# A minibinder against bacterial ApaG

A tyrosine in a loop of ApaG, a bacterial protein annotated as a Co2+/Mg2+ efflux protein, is the most distinctive residue of this binding site: several parts of a 93-residue minibinder gather around it. All structures and binding effects described here are computed, and none has been measured.

Target sequence: MLCYSDRVGILETEHYSLEAEGLRITVFPEYIAEDSNPSEDTFAFSYTITIENRSGVDVQLLERHWMIFSGGTHMAEVVAPGIYGQQPMILREDIFEYTSTATIRDPIGRMEGSYTFRTSEGKFREIPIPSFDLHYPVVFH

Starting binder: RRQGLREQLDPAQFEAITGDLEIIRQIVREAGVSQFPDVRAMLADLDRLKREPTVANLQRFARALRRFFRDYFGSYDPATGRKIDAALIRLEA

Computed backbone of the complex, before any changes:
Amino acid sequence: MLCYSDRVGILETEHYSLEAEGLRITVFPEYIAEDSNPSEDTFAFSYTITIENRSGVDVQLLERHWMIFSGGTHMAEVVAPGIYGQQPMILREDIFEYTSTATIRDPIGRMEGSYTFRTSEGKFREIPIPSFDLHYPVVFH
Amino acid sequence: RRQGLREQLDPAQFEAITGDLEIIRQIVREAGVSQFPDVRAMLADLDRLKREPTVANLQRFARALRRFFRDYFGSYDPATGRKIDAALIRLEA
Repeated sequence: MLCYSDRVGILETEHYSLEAEGLRITVFPEYIAEDSNPSEDTFAFSYTITIENRSGVDVQLLERHWMIFSGGTHMAEVVAPGIYGQQPMILREDIFEYTSTATIRDPIGRMEGSYTFRTSEGKFREIPIPSFDLHYPVVFH
Repeated sequence: RRQGLREQLDPAQFEAITGDLEIIRQIVREAGVSQFPDVRAMLADLDRLKREPTVANLQRFARALRRFFRDYFGSYDPATGRKIDAALIRLEA
């Protein structure tokens, strides 16, 4: 999956999407200038994730497994229950949306990972997120 | 139908990090920096988070804490700072 690439003279909003096992995950990262300080190697981003349940069964989000890279270096690995500790039920045909943040030490980074869901039938599903980049905005002149 | 996070943090997940958050008060005391307005503001954000543990209050506090770690580098043990930051990353990521 590809987002719009930055081209000469144009900045575009990045959008990442992947569907697996009837769960469509989109990610919308954004740079947060007011939380960043490039002169102190602090680059803050928000990312908005949607999870659309097209699988035909209800699912409960149980766990995240995330890897965070800053400048190509592995910065963190997270295995944690839920999102901010919440394990939402996402009914069939529903969309769950949330926004979270990441702070890295380089102007470029990346996030990868998966969610673990439990279906209403008691089956477990590990669903990958679309890997997404974190980019400090560069204005080309 | 579109759903979202509940405003309140999960009580068990918030309780799991309260010990790490309390270490911040000790850092401030030992560094002798409690009089500075930015440090007072960060501690006020921590107090607000503990009174009302919401996603928004955690995000606000986390931003203030990261500014503190940046601006007061050298006034605390870096390994302790990384441990606290890792606890926040576990909730935020």

That tyrosine is the target's Y84, contacted by the binder's L5, L9, V55, L58, Q59, L91 and E92. The binder's N-terminal tail pairs with the target strand at I95 and E97, while its helix 3 faces the target's acidic D35 and E40. Each variant carries replacements in the binder and is compared with the incumbent, the best design so far.

## The chain ends and their surroundings

The E92K variant is predicted to bind far less tightly than the incumbent. In helix 4, E92 packs against the target's Y84 and hydrogen-bonds through its backbone to Y47 and S100. With lysine, no reliable pose emerges. Backbone bonds need no particular side chain, so the reversed charge may be responsible, perhaps because the target's R64 lies nearby.

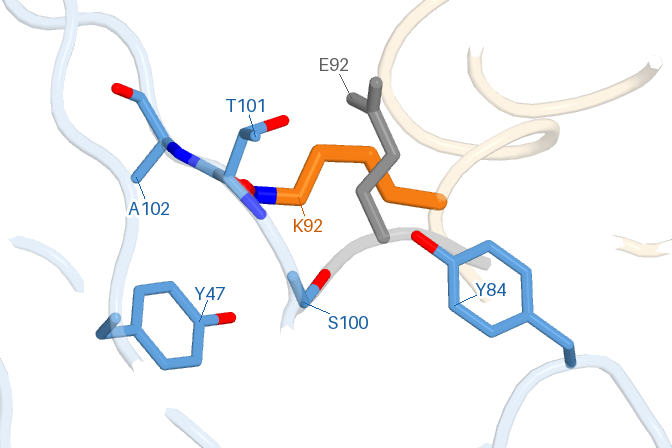
E92K near the target's Y47, Y84 and S100, with the old side chain gray, the new one orange and target residues blue. These views use one predicted model apiece and draw its polar contacts as dashes; the discussion ignores those that don't recur across predictions.

Under E92Y, predicted binding is worse. The complex again lacks a dependable pose. Since a neutral ring and a positive chain both fall short, the position plausibly prefers an acidic side chain.

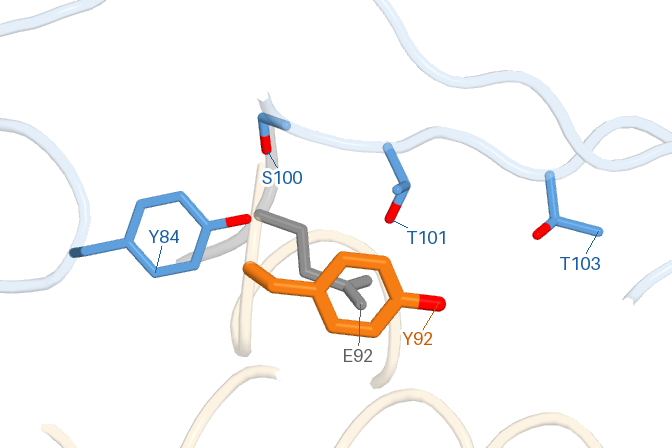
E92Y beside the target's Y84, S100 and T101.

The R2V+L9W+R70L variant is expected to bind less avidly than the incumbent. Originally, R2 forms a salt bridge with the target's E97, L9 packs against Y84, and R70 lies against E40. Removing positive charge beside acidic residues could be costly, as could the bulk of tryptophan, but the pose is uncertain and no replacement is isolated.

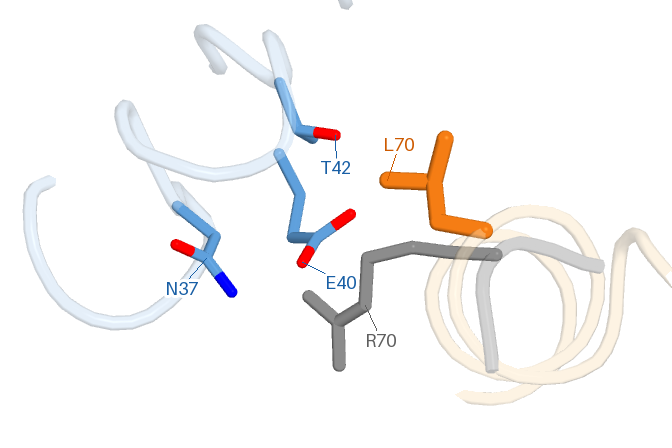
R70L near the target's N37, E40 and T42, with the variant laid onto the earlier pose.

By prediction, R63F+R90Y+A93N should bind less tightly. R63 makes a salt bridge with the target's D35, R90 contacts V78 and V79, and the backbones of R90 and A93 bond to the target's R64. Phenylalanine cannot keep the salt bridge, although without a trustworthy pose the loss cannot be apportioned.

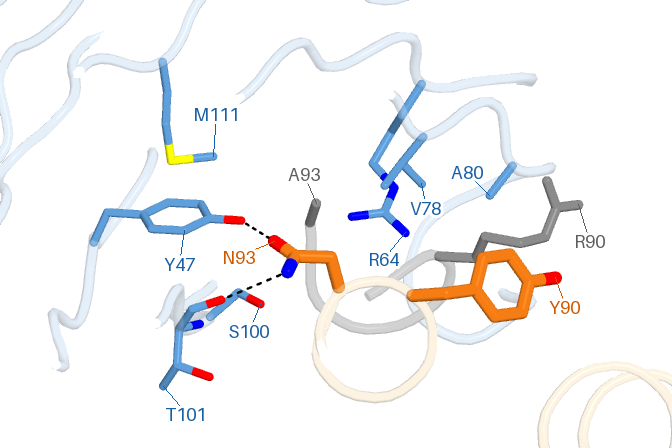
A93N and R90Y near the target's Y47, R64 and V78.

## Helix 3 and the acidic patch

Under R67H, modelled binding is better. R67 has no stable target contact, whereas histidine packs against the target's D35 and hydrogen-bonds to it. The shorter, stiffer side chain probably holds a donor where the aspartate can use it. This variant becomes the incumbent, and its contacts now include a salt bridge from the binder's R66 to D35.

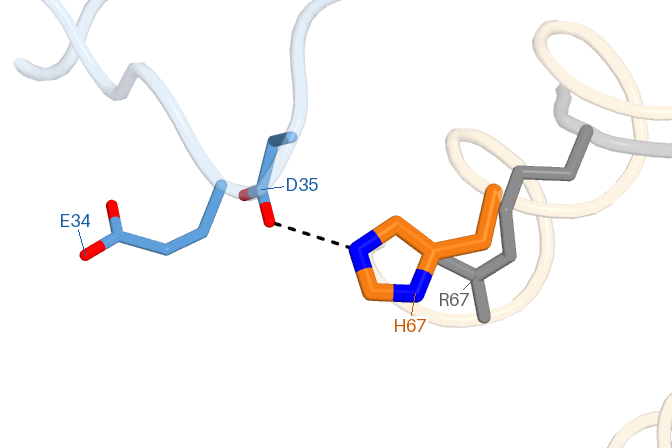
R67H beside the target's E34 and D35.

The S75Y variant is predicted to bind less avidly. S75 bonds through its backbone to the target's E40, while tyrosine makes no lasting contact. The binder's R66 also loses the target's D35 and T101, and F69 loses R105, although contacts form around Y84. The large ring may shift how helix 3 sits.

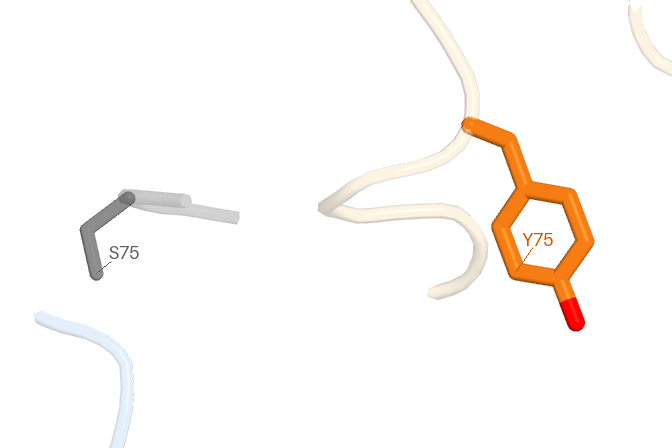
S75Y, with the old binder laid onto the new pose and no target residue close enough to draw.

The R70K variant should bind more tightly than the incumbent, according to the prediction. Here R70 bonds to the backbone of the target's E34 and packs against S36, N37 and T42. Lysine gives up the E34 bond but keeps that packing, extends it to D35, and bonds to N37 through its own backbone. A slimmer side chain with the same charge seems to fit this polar patch better. R70K is carried forward.

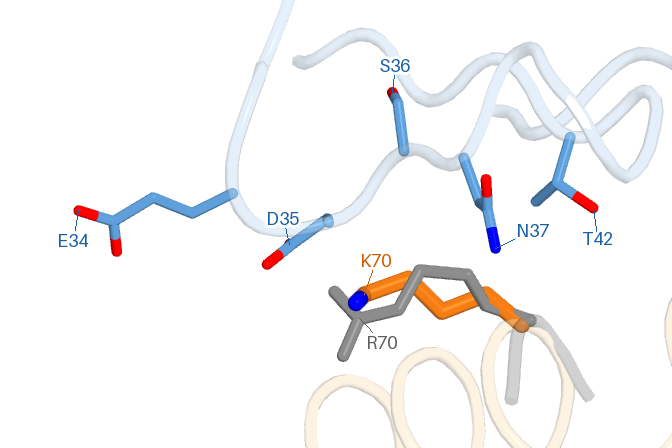
R70K among the target's E34, D35, S36, N37 and T42.

## The tyrosine loop and helix 3

Under Q13M, predicted binding is essentially unaffected, so the incumbent stays. In helix 1, glutamine and methionine both pack against the target's Y84 and G85. They are similar in length, which suggests that the amide contributes little.

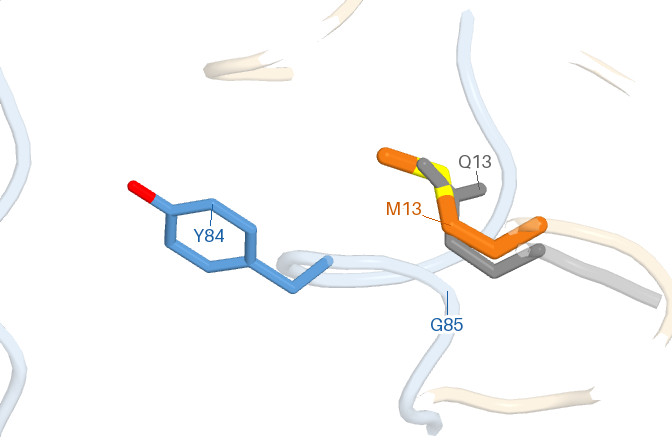
Q13M against the target's Y84 and G85.

The R66A variant is expected to bind far less avidly. R66 pairs its charge with the target's D35 and packs against T101. Alanine has neither the charge nor the reach, and the model finds no convincing pose. The arginine therefore appears to anchor helix 3.

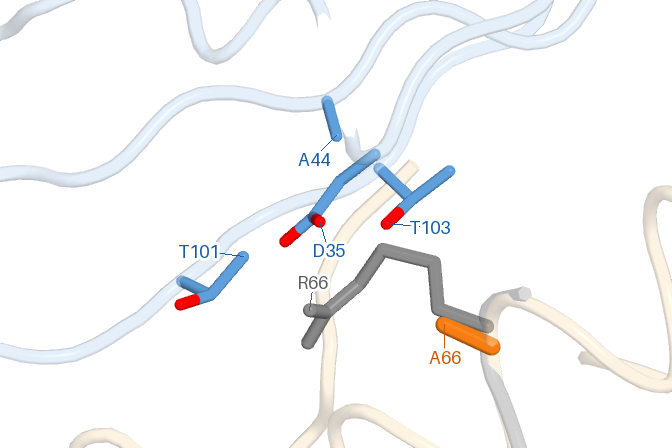
R66A near the target's D35, T101 and T103, with the variant laid onto the earlier pose.

In the model, G74Q binds far less tightly. Both residues only graze the target's E40 and R105, so the local contacts do not explain the result. Elsewhere, the binder's R6, R66 and K70 lose packing against the target's Q86, T101 and D35, respectively, while V55 gains Y84. Glycine may allow a close approach that glutamine disturbs.

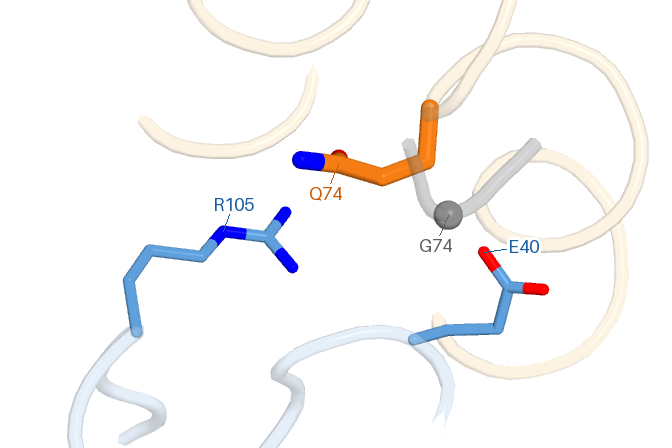
G74Q near the target's E40 and R105.

Under Q13Y+A64G+G81K, predicted binding is better. Y13 keeps the packing against the target's Y84 and G85, and the binder's L9, D10 and V55 regain contact with that loop, although Q59, F69 and S75 lose contacts. Neither G64 nor K81 engages the target steadily. An aromatic ring could help settle the loop, but no replacement can be credited alone. All three enter the incumbent.

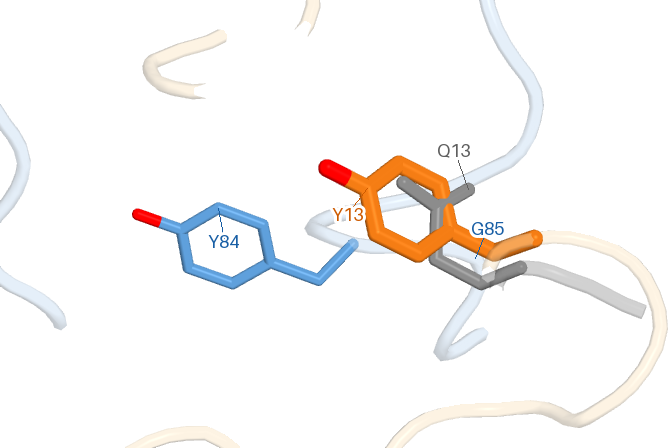
Q13Y against the target's Y84 and G85.

## The strand edge and helices 3 and 4

The Q3I variant is predicted to bind about as well as the incumbent and is not retained. Q3 bonds to the backbone of the target's M89, packs against F96, and pairs backbone to backbone with I95 and E97. Isoleucine exchanges the M89 bond for packing against I90 and keeps the rest, suggesting that the main chain matters most here.

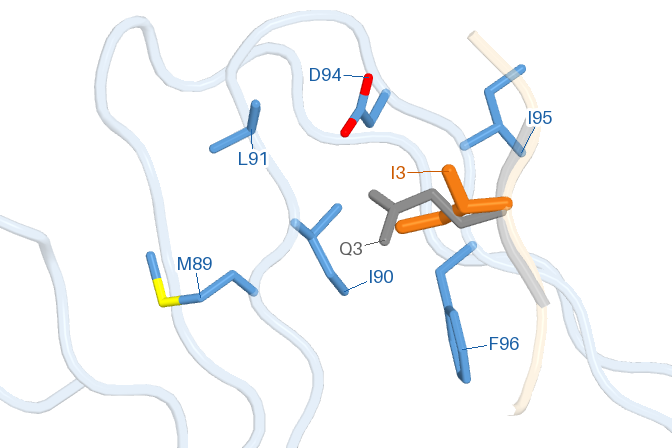
Q3I beside the target's M89, I90, I95 and F96.

The K70H variant should bind far less tightly, as modelled. Lysine spans the target's D35, S36, N37 and T42, whereas histidine packs only against E40. The binder's D71 and F73 also lose the target's N37 and R105, and R66 moves from T101 toward T42 and A44. Histidine is shorter and mostly neutral, so it probably lacks the reach and charge that lysine and arginine share.

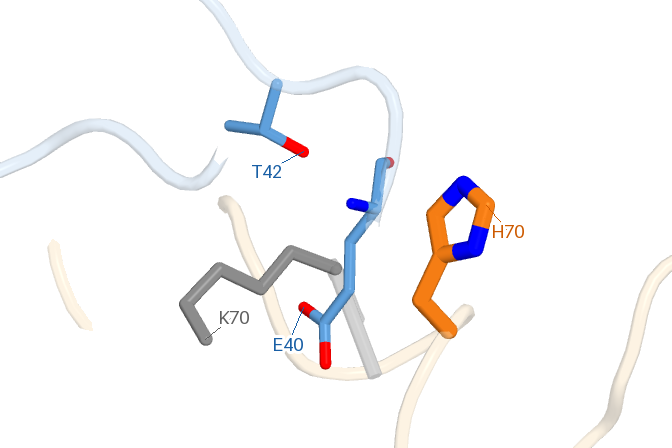
K70H near the target's E40 and T42, with the old binder laid onto the new pose.

Under K70Y+Y72I+E92V, predicted binding is worse. Y70 leaves the target's D35, S36 and N37 to pack against T42, T103 and R105. I72 loses a glancing contact with E40, and V92 keeps the backbone bond to S100 but no longer packs against T101. The binder's Q8, L9 and D10 also release the tyrosine loop. This agrees with the earlier preferences at binder positions 70 and 92 without separating their effects.

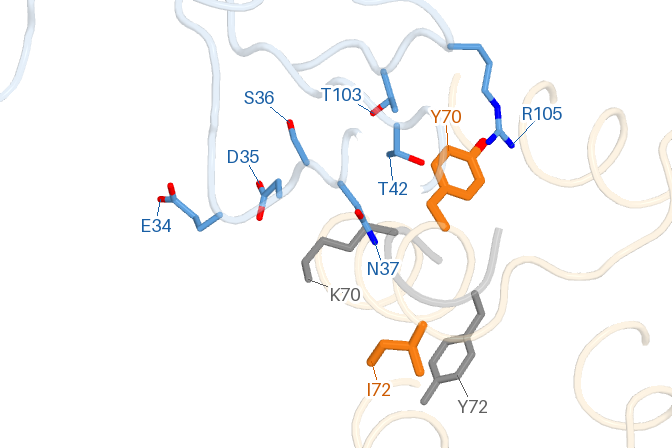
K70Y and Y72I near the target's D35, N37, T42, T103 and R105.

The R6G+I89T+A93T variant is expected to bind about as well as the incumbent, which is kept. G6 preserves the backbone bond to the target's Q86 but loses the packing, and T89 merely brushes A76, where isoleucine packs. T93 retains its backbone bond to the target's R64, adds one to S100, and packs against A102. Gains and losses may cancel.

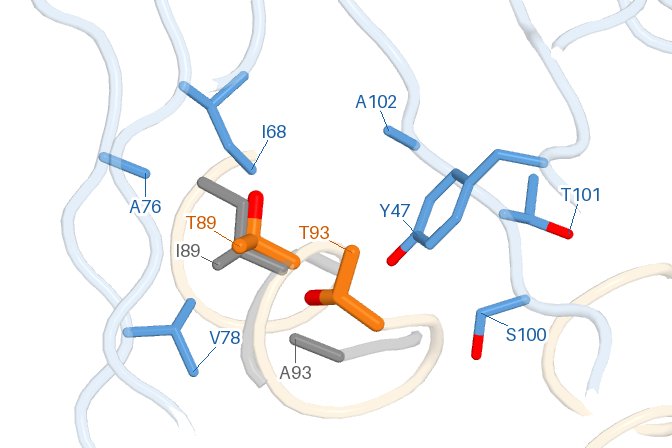
A93T and I89T near the target's A76, V78, S100 and A102.

The Y13F+R66Y+I84V variant is predicted to bind far less tightly. F13 still packs against the target's Y84 and G85, although the binder's Q8, L9 and D10 lose that loop. V84 gives up only a faint contact with the target's R105. Y66 abandons the D35 salt bridge and T101 for T42 and T103. Given R66A, the missing arginine is the likeliest cause, though it is not isolated here.

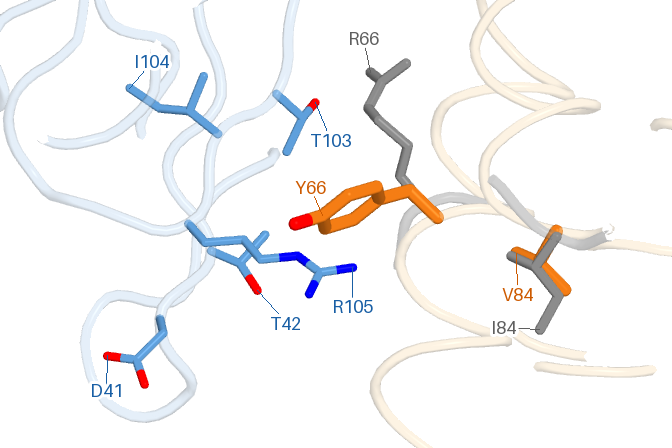
R66Y and I84V near the target's T42, T103 and R105, with the old binder laid onto the new pose.

Under Q3L, modelled binding is about the same, and the incumbent stands. Leucine trades contacts with the target's M89 and F96 for packing against D94, while the pairing with I95 and E97 persists. As with isoleucine, the backbone appears to do the work.

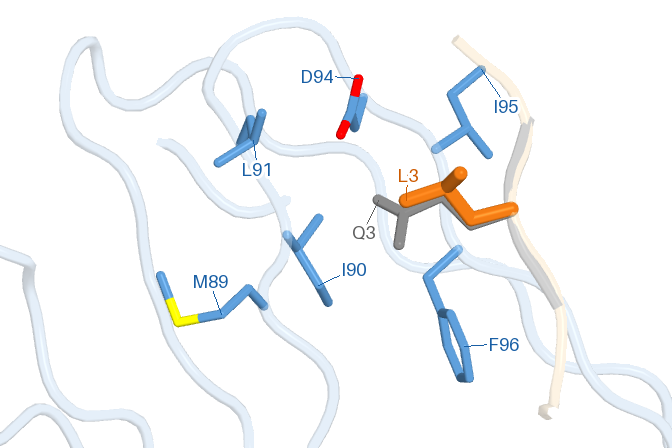
Q3L beside the target's M89, D94, I95 and F96.

## The interface as a whole

The best design carries Q13Y+A64G+R67H+R70K+G81K. It is predicted to bind far better than the starting binder, with a confidently modelled interface.

Final binder: RRQGLREQLDPAYFEAITGDLEIIRQIVREAGVSQFPDVRAMLADLDRLKREPTVANLQRFARGLRHFFKDYFGSYDPATKRKIDAALIRLEA

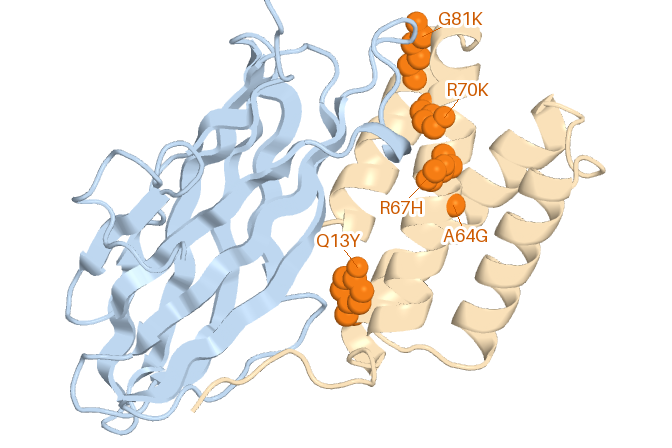
The final complex, with the target pale blue, the binder pale orange and side chains that differ from the start as orange spheres.

The predictions favor a binder that meets the target's D35 and its neighbours with positive charge and hydrogen-bond donors: arginine at binder position 66, histidine at 67 and lysine at 70, accompanied by R63. Around the target's Y84, they favor nonpolar packing from the binder's L5, L9, V55 and L58, with tyrosine at 13 supported only as part of a combination. The target's I95 and E97 take backbone pairing, for which glutamine, isoleucine and leucine serve about equally at binder position 3. Near the target's S100, glutamate remains the preferred residue at binder position 92.

The changes to avoid, on these predictions, are removing the binder's R66, placing histidine at 70, putting lysine or tyrosine at 92, and enlarging the small G74 or S75.